Reshaping a minibinder against an AraC family transcriptional regulator

The target, an AraC family transcriptional regulator from Bacillales or possibly one domain of it, has this sequence: MYDSEVTQKVIAFIERNLTEDLQLNSFPAVTGYSKHHWLRVFKQETGKSIGEYIRIRRLAMAATLLLHSEKLLITIAFYFTFNHRKHSRDV

The starting binder, 90 residues long, has this sequence: MSDKEEAIKLLKLALKSLGIEIVKKLKKKGDYEKAKKYVQEFEDNFDEDVYFLSKYISEKDAKEIMKEVLEAVKELYEDDEDDEDDEDEQ

Computed backbone of the complex, before any changes:
């Protein structure tokens, strides 16, 4: 099933490159599919945009490396979402 | 690179991504006023954001992260605003 396989390849690439500047142009060689196609599939399979997924993974890894619990990820995500959500919530 | 240095880099990348995404989303929807207010609010809350992060990392590292995040979102917005008259005749 190539949709699930595409998503797994993208996730593997993300995991190997969390500390790198991951641009959407970096992904075409990994998937073998057009940008529009694999972005749609990725969101369908994971429930998240690729940018949101990468951000969550970076926060989770940072919490692990700082010897903090998952609580750090949730606290940081909530703080910045709450403080800035009021401007994007109306859209 | 130490675990601390790697964690700071990951935090920086994650928070820059959030700020940039919000500005780009607002501009794409044509909400330029909201995008400008978002960048201004980020600048106005700089000390509060640094204080929040300093509970988990050093104040120096928190300042460095928030400084880079603010710079990234300001450059994204101000470049577009300054280039309103861009003629590309250089």

The binder's first helix lies across target Thr19, Arg55, Arg58, Leu59, Ala62 and Leu65, a mostly nonpolar surface bordered by positive charge. Its second helix meets target Leu72, Ile76, Tyr79 and Phe80. Every structure and binding outcome here is computed, and none is measured. Each trial makes substitutions in the reference, the best design so far, and is compared with it.

Does p.Asp49Asn/p.Glu89Leu bind the target better or worse than the reference? Far better, in the prediction. In the binder's tail, Glu89 has no steady contact, whereas Leu89 nestles against target Gln23, Leu24 and Ile50 and forms a backbone hydrogen bond with Gly51. The pose shifts, and binder Gln90 gains a backbone hydrogen bond to target Ser49. On the second helix, Asn49 keeps the aspartate's contact with target Phe80 but loses its hydrogen bond and packing with Tyr79. A nonpolar anchor for the tail is a plausible explanation, though neither substitution is tested alone. Both carry forward in the new reference.

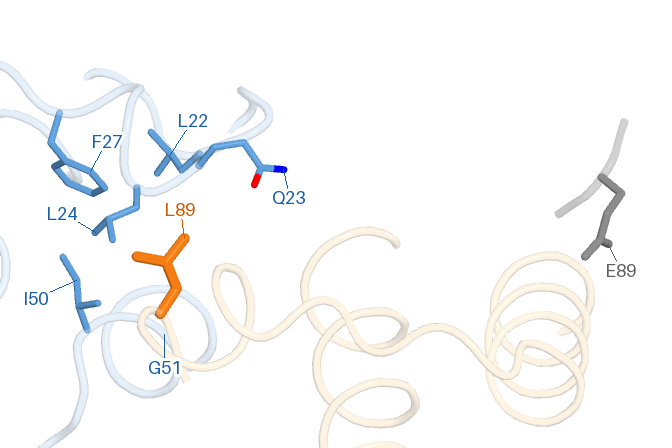
The p.Glu89Leu site near target Gln23, Leu24 and Ile50, with the old binder laid onto the new pose, the old side chain gray, the new one orange and target residues blue. Here and below, any dashes link polar atoms that lie close in one sampled model; the text counts only contacts that most of the models share.

Is binding preserved in p.Glu21Tyr/p.Leu89Met? No, predicted binding falls sharply, and the model cannot place the binder reliably. Glu21, on the binder's first helix, forms a salt bridge with target Arg55 that neutral tyrosine cannot reproduce. Methionine keeps the tail nonpolar but lacks leucine's branched shape. Either substitution could be responsible.

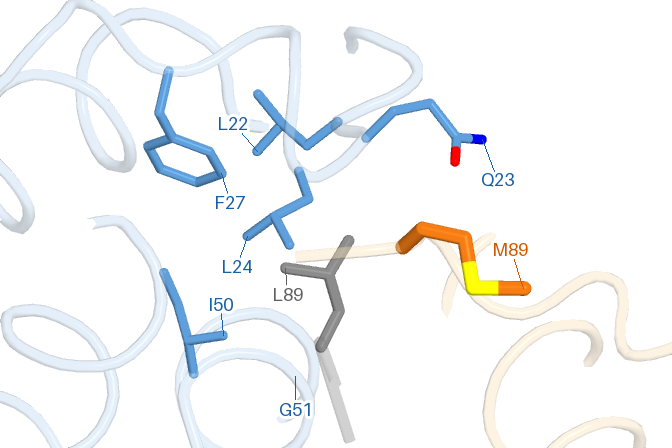
The p.Leu89Met site near target Gln23, Leu24 and Ile50, with the variant laid onto the earlier pose.

True or false: would p.Ala7Asn/p.Glu41Tyr boost affinity? False; predicted affinity drops steeply, with no dependable pose. Binder Ala7, on the first helix, fits against target Ala62, Leu65 and Leu66, where a larger, polar asparagine probably sits poorly. Binder Glu41, on the second helix, only grazes target His84, but a bulky tyrosine there could also interfere.

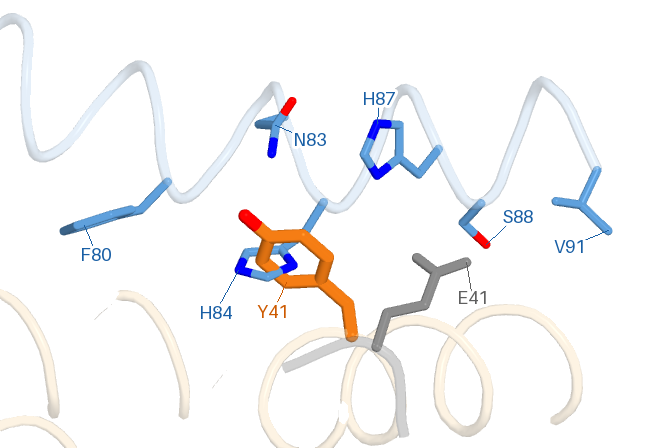
The p.Glu41Tyr site near target Phe80, Asn83 and His84, with the variant laid onto the earlier pose.

Would p.Leu10Arg be a better or worse binder to order? Much worse, by prediction, and its placement is uncertain. Binder Leu10 lies on the first helix among target Leu18, Thr19, Arg58, Met61 and Ala62. Arginine likely fails because it brings a long, positive side chain into a largely nonpolar pocket beside another arginine.

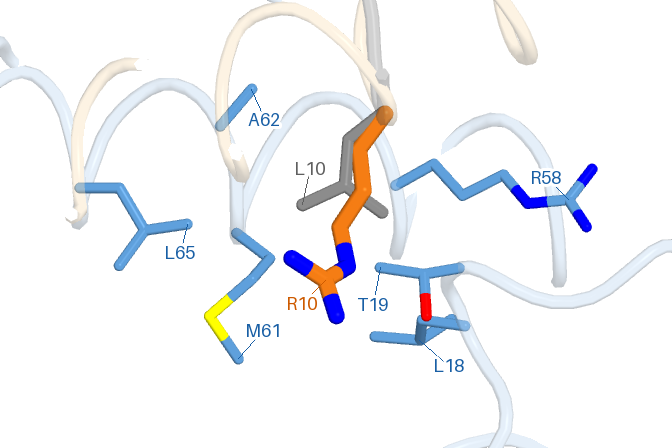
The p.Leu10Arg site near target Leu18, Arg58 and Met61, with the variant laid onto the earlier pose.

Does binding survive p.Leu18Met/p.Glu21Leu? No, it is predicted to be greatly reduced, and no convincing complex emerges. Binder Leu18, on the first helix, rests against target Arg55 and Ala77, while binder Glu21 pairs with that same arginine. Losing the charge pair may matter most, but the reshaping at position 18 cannot be separated from it.

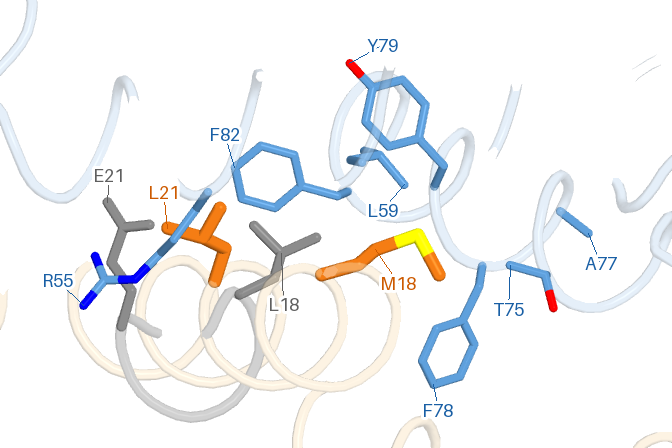
The p.Leu18Met/p.Glu21Leu sites near target Arg55, Leu59 and Ala77.

True or false: would p.Asp3Glu raise affinity? False; computed affinity stays about level. At the start of the binder's first helix, aspartate and glutamate both lean on target Leu65. This edge position seems to accommodate the extra length without profiting from it, and Asp3 stays.

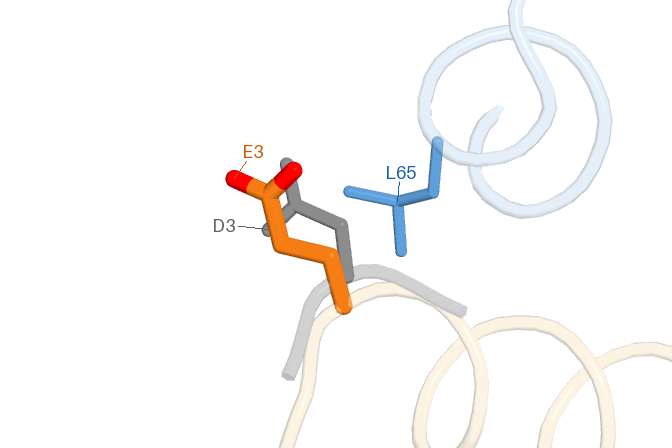
The p.Asp3Glu site beside target Leu65.

Does p.Lys9Asn bind better or worse than the reference? Far worse, according to the model. Binder Lys9, on the first helix, lies against target Thr19, and asparagine trades that packing for a hydrogen bond to the threonine's backbone. The binder's tail also loses its hydrogen bonds to target Gly51 and Ser49. A long side chain may serve better here, although the local contacts do not explain the distant losses.

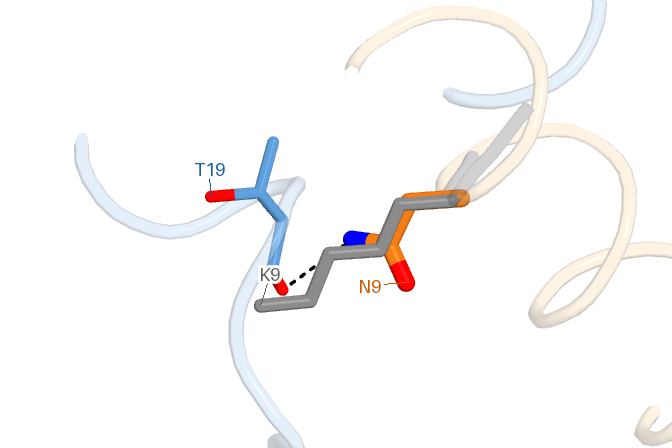
The p.Lys9Asn site beside target Thr19.

Is binding preserved in p.Tyr56Leu? Yes, predicted binding is essentially unchanged. On the binder's second helix, Tyr56 touches target Leu72 and Ile76, whereas leucine touches His68 and Ile76. Binder Gln90 loses its hydrogen bond to target Ser49. Nonpolar bulk seems sufficient without an aromatic ring, but with no gain the reference keeps Tyr56.

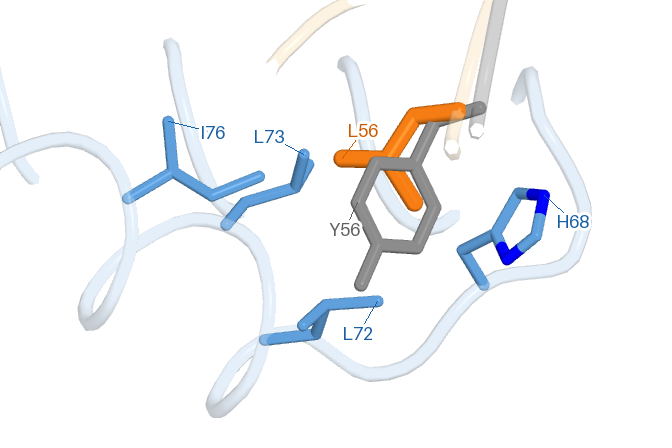
The p.Tyr56Leu site near target His68, Leu72 and Ile76.

True or false: would p.Lys9Leu/p.Glu21Val strengthen binding? False; predicted binding is much weaker, and the model settles on no trustworthy pose. Valine removes the binder's salt bridge to target Arg55, and leucine shortens and neutralizes the side chain facing target Thr19. Position 9 has already proved sensitive alone, so the blame cannot rest on position 21 with certainty.

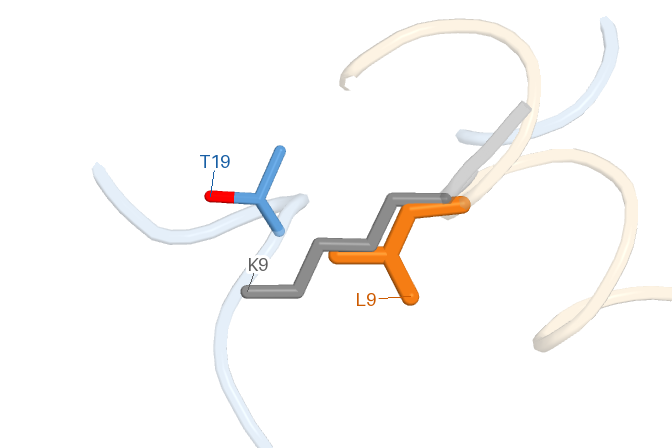
The p.Lys9Leu site beside target Thr19, with the variant laid onto the earlier pose.

Is p.Ala14Lys/p.Phe42Tyr a better or worse candidate than the reference? Much worse in the calculation, which finds no reliable arrangement. Binder Ala14, on the first helix, sits against target Leu59, and lysine would add bulk and positive charge near target Arg55 and Arg58. That seems the likelier problem, though binder Phe42, which meets target His84 from the second helix, also gains a hydroxyl.

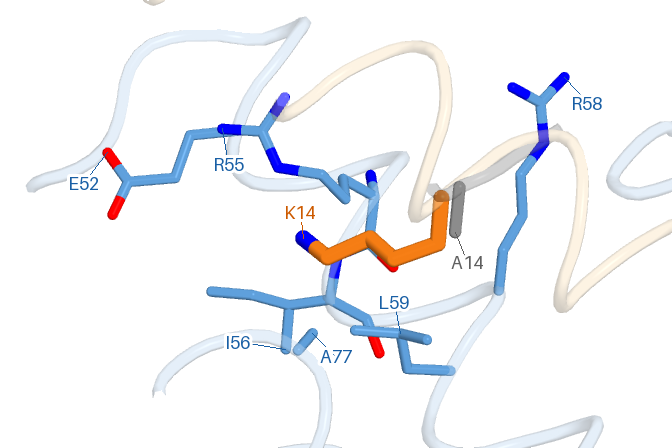
The p.Ala14Lys site near target Arg55, Arg58 and Leu59, with the variant laid onto the earlier pose.

Does binding hold up in p.Leu10Tyr? No, predicted binding is reduced. Tyrosine keeps the leucine's target partners and also reaches Leu65. However, binder Glu6 loses target Thr19, binder Ala7 loses target Ala62, and binder Leu89 loses target Gln23. The larger ring may prop the helix away from the surface, costing more than its added contact repays.

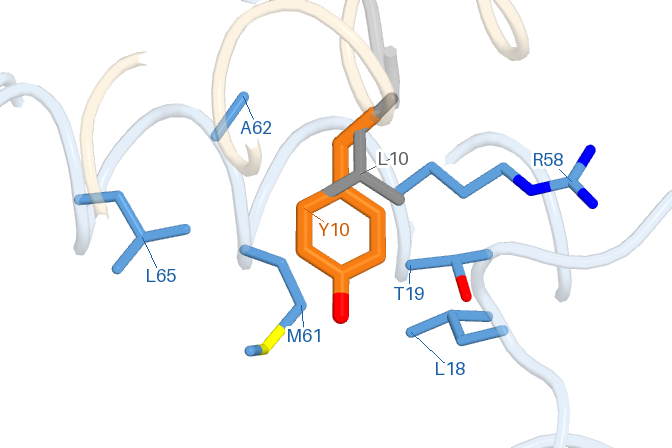
The p.Leu10Tyr site near target Arg58, Met61, Ala62 and Leu65.

True or false: would p.Asn49Met/p.Tyr56Lys boost affinity? False; modelled affinity goes down. Binder Met49 adds target Tyr79 to its Phe80 contact, and binder Glu48 gains packing and a hydrogen bond with Tyr79. Binder Lys56 keeps target Leu72 but exchanges Ile76 for His68, and the tail loses its hydrogen bonds to target Gly51 and Ser49. Since leucine is tolerated at position 56, charge on this nonpolar patch is a reasonable but unproven suspect.

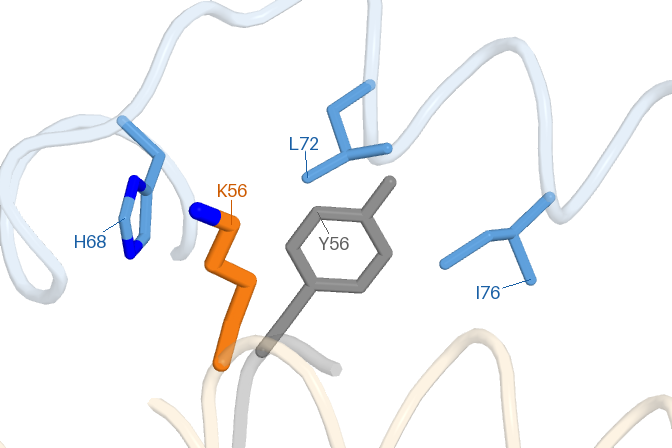
The p.Tyr56Lys site near target His68, Leu72 and Ile76.

Does p.Lys37Glu/p.Asn45Ile bind better or worse? Far worse, as predicted. Both positions lie on the binder's second helix. Neither residue at 37 holds a steady target contact, while position 45 goes from brushing target His84 and His87 to resting on Asn83. The tail's hydrogen bonds to target Gly51 and Ser49 disappear. The local changes do not account for so large a drop.

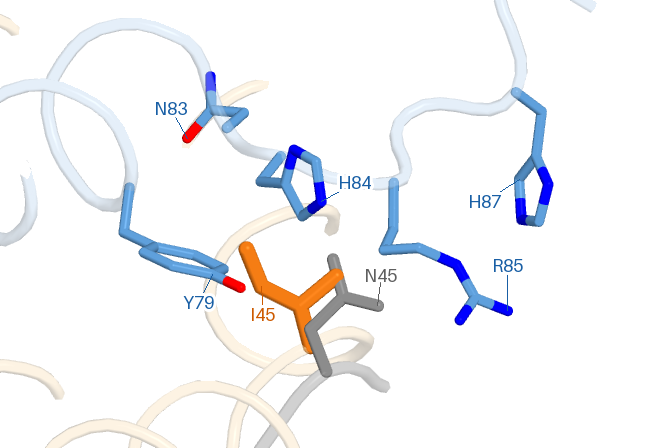
The p.Asn45Ile site near target Asn83, His84 and His87.

Is binding retained in p.Asn45Tyr/p.Leu89Lys? No, it is predicted to fall steeply, leaving no credible pose. Lysine puts a charge where binder Leu89 meets target Leu24 and Ile50, which probably undermines the anchor. Tyrosine also adds bulk at binder position 45, near target His84, so the cause remains ambiguous.

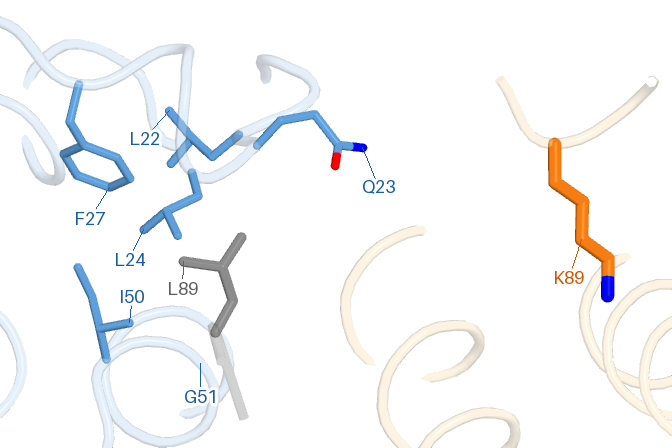
The p.Leu89Lys site near target Gln23, Leu24 and Ile50, with the variant laid onto the earlier pose.

True or false: would p.Leu10Ile/p.Asn49Glu improve affinity? False; computed affinity is far lower, and the pose is unresolved. Isoleucine branches closer to the backbone than leucine and may fit poorly between target Met61 and Ala62. Glutamate at binder position 49 places a charge beside target Phe80. Either could hurt, so isoleucine alone is not ruled out.

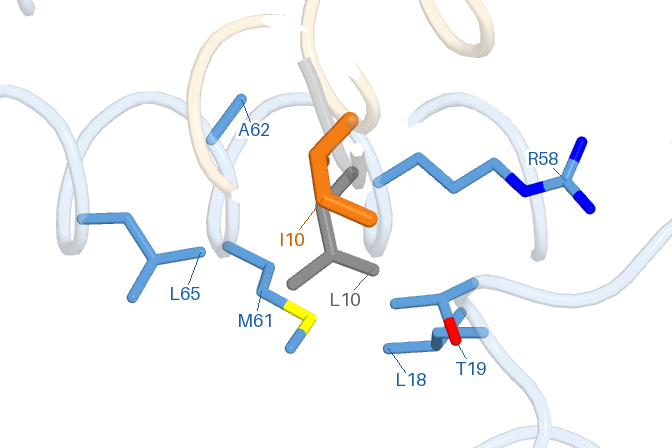
The p.Leu10Ile site near target Leu18, Met61 and Ala62.

Would p.Glu6Lys be a better or worse binder to order? Better; predicted binding improves. On the binder's first helix, Glu6 touches target Thr19 and Leu65, while lysine touches only Leu65. The contacts do not explain the gain. Reversing the charge might suit the local electrostatics, but no new salt bridge appears. Lys6 joins the reference.

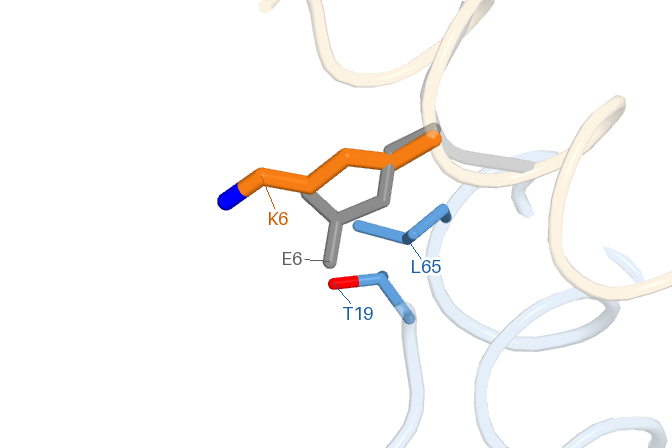
The p.Glu6Lys site near target Thr19 and Leu65.

Is binding preserved in p.Asn49Leu/p.Phe52His? It is preserved and improved, in the prediction. Binder Leu49 keeps target Phe80 and adds Phe82, while His52, on the same helix, keeps target Tyr79 but gives up the phenylalanine's contact with Ile76. Binder Leu18 and Val69 now reach target Phe80 too. A fuller nonpolar cluster around that ring could explain the gain, though the substitutions are not tested separately. Both enter the reference.

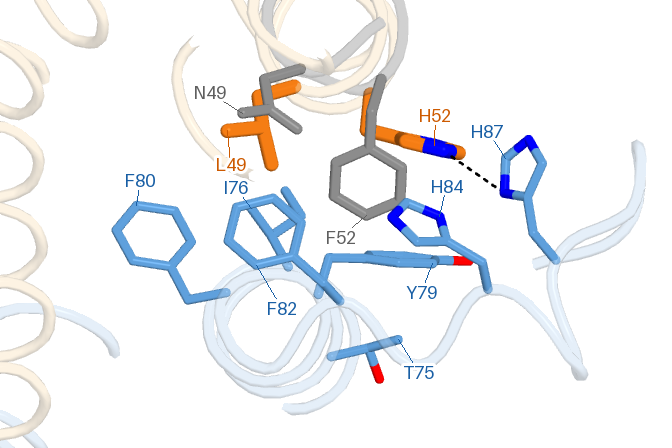
The p.Asn49Leu/p.Phe52His sites near target Tyr79, Phe80 and Phe82.

True or false: would p.Lys9Arg/p.Glu87Asp boost affinity? False; predicted affinity stays about the same. In this reference, binder Lys9 both packs against target Thr19 and hydrogen-bonds to its backbone, and arginine does likewise. In the tail, the shorter Asp87 loses Glu87's salt bridge to target Lys35, and binder Lys6 leaves target Leu65. These contacts seem dispensable, unless arginine compensates for them. Neither substitution is kept.

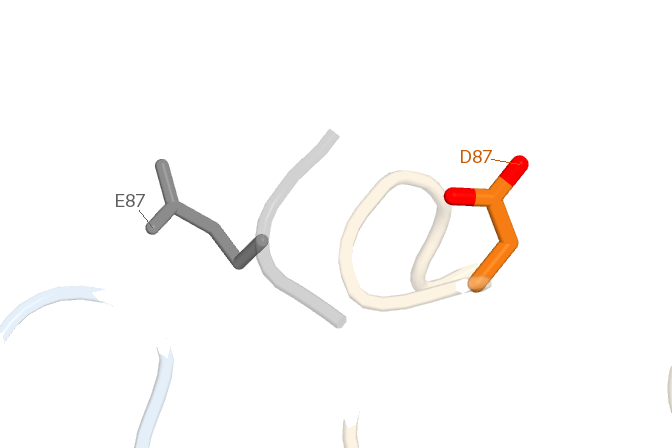
The p.Glu87Asp site, with the old binder laid onto the new pose and no target residue close enough to be drawn.

Does p.Leu15Asn bind better or worse than the reference? Far worse, by prediction. Binder Leu15, on the first helix, presses against target Phe80, whereas asparagine makes no steady contact. The pose shifts, and binder Leu18, Phe42 and Val69 all lose Phe80, while binder Ser17 gains packing against target Arg55. Leu15 appears to hold the nonpolar cluster together.

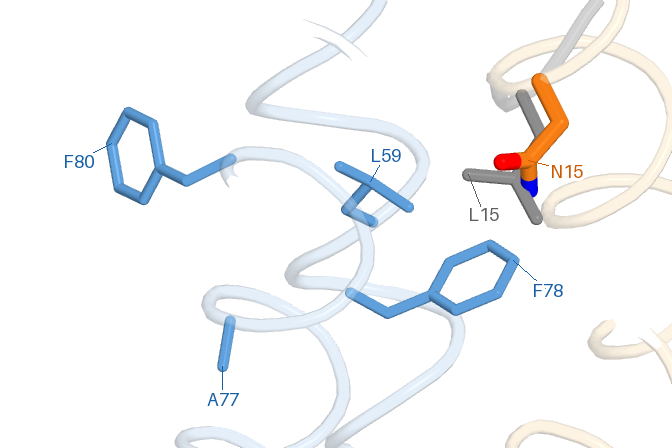
The p.Leu15Asn site near target Leu59, Ala77 and Phe80.

The best design overall is p.Glu6Lys/p.Asp49Leu/p.Phe52His/p.Glu89Leu relative to the start, with far better predicted binding and a confidently modelled interface. Its sequence is: MSDKEKAIKLLKLALKSLGIEIVKKLKKKGDYEKAKKYVQEFEDNFDELVYHLSKYISEKDAKEIMKEVLEAVKELYEDDEDDEDDEDLQ

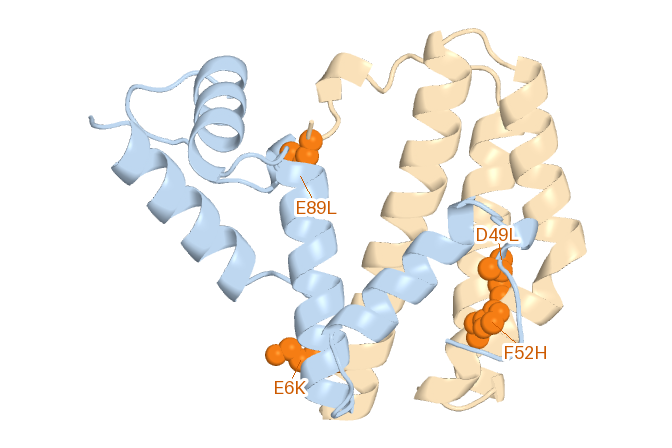
The whole final complex, with the target pale blue, the binder pale orange and the side chains that differ from the start as orange spheres.

The predictions favor a binder that fills this target's nonpolar surfaces with closely fitting side chains. The clearest evidence supports leucine at binder position 10, in the pocket by target Met61 and Ala62, and at position 15, against target Phe80. Leu49 extends that cluster toward target Phe82, and Leu89 anchors the tail on target Leu24 and Ile50, although both arrive with another substitution. Small alanines at binder positions 7 and 14 and the Glu21 salt bridge to target Arg55 look worth keeping, again on paired evidence only.

Around these anchors, the predictions favor lysine at binder position 6 and a long, basic side chain at 9, facing target Thr19. Position 3 accepts either acidic residue, and position 56 accepts tyrosine or leucine. They disfavor charge or extra bulk at position 10, a small polar residue at 15, and any substitution that gains a local contact while loosening the rest of the interface.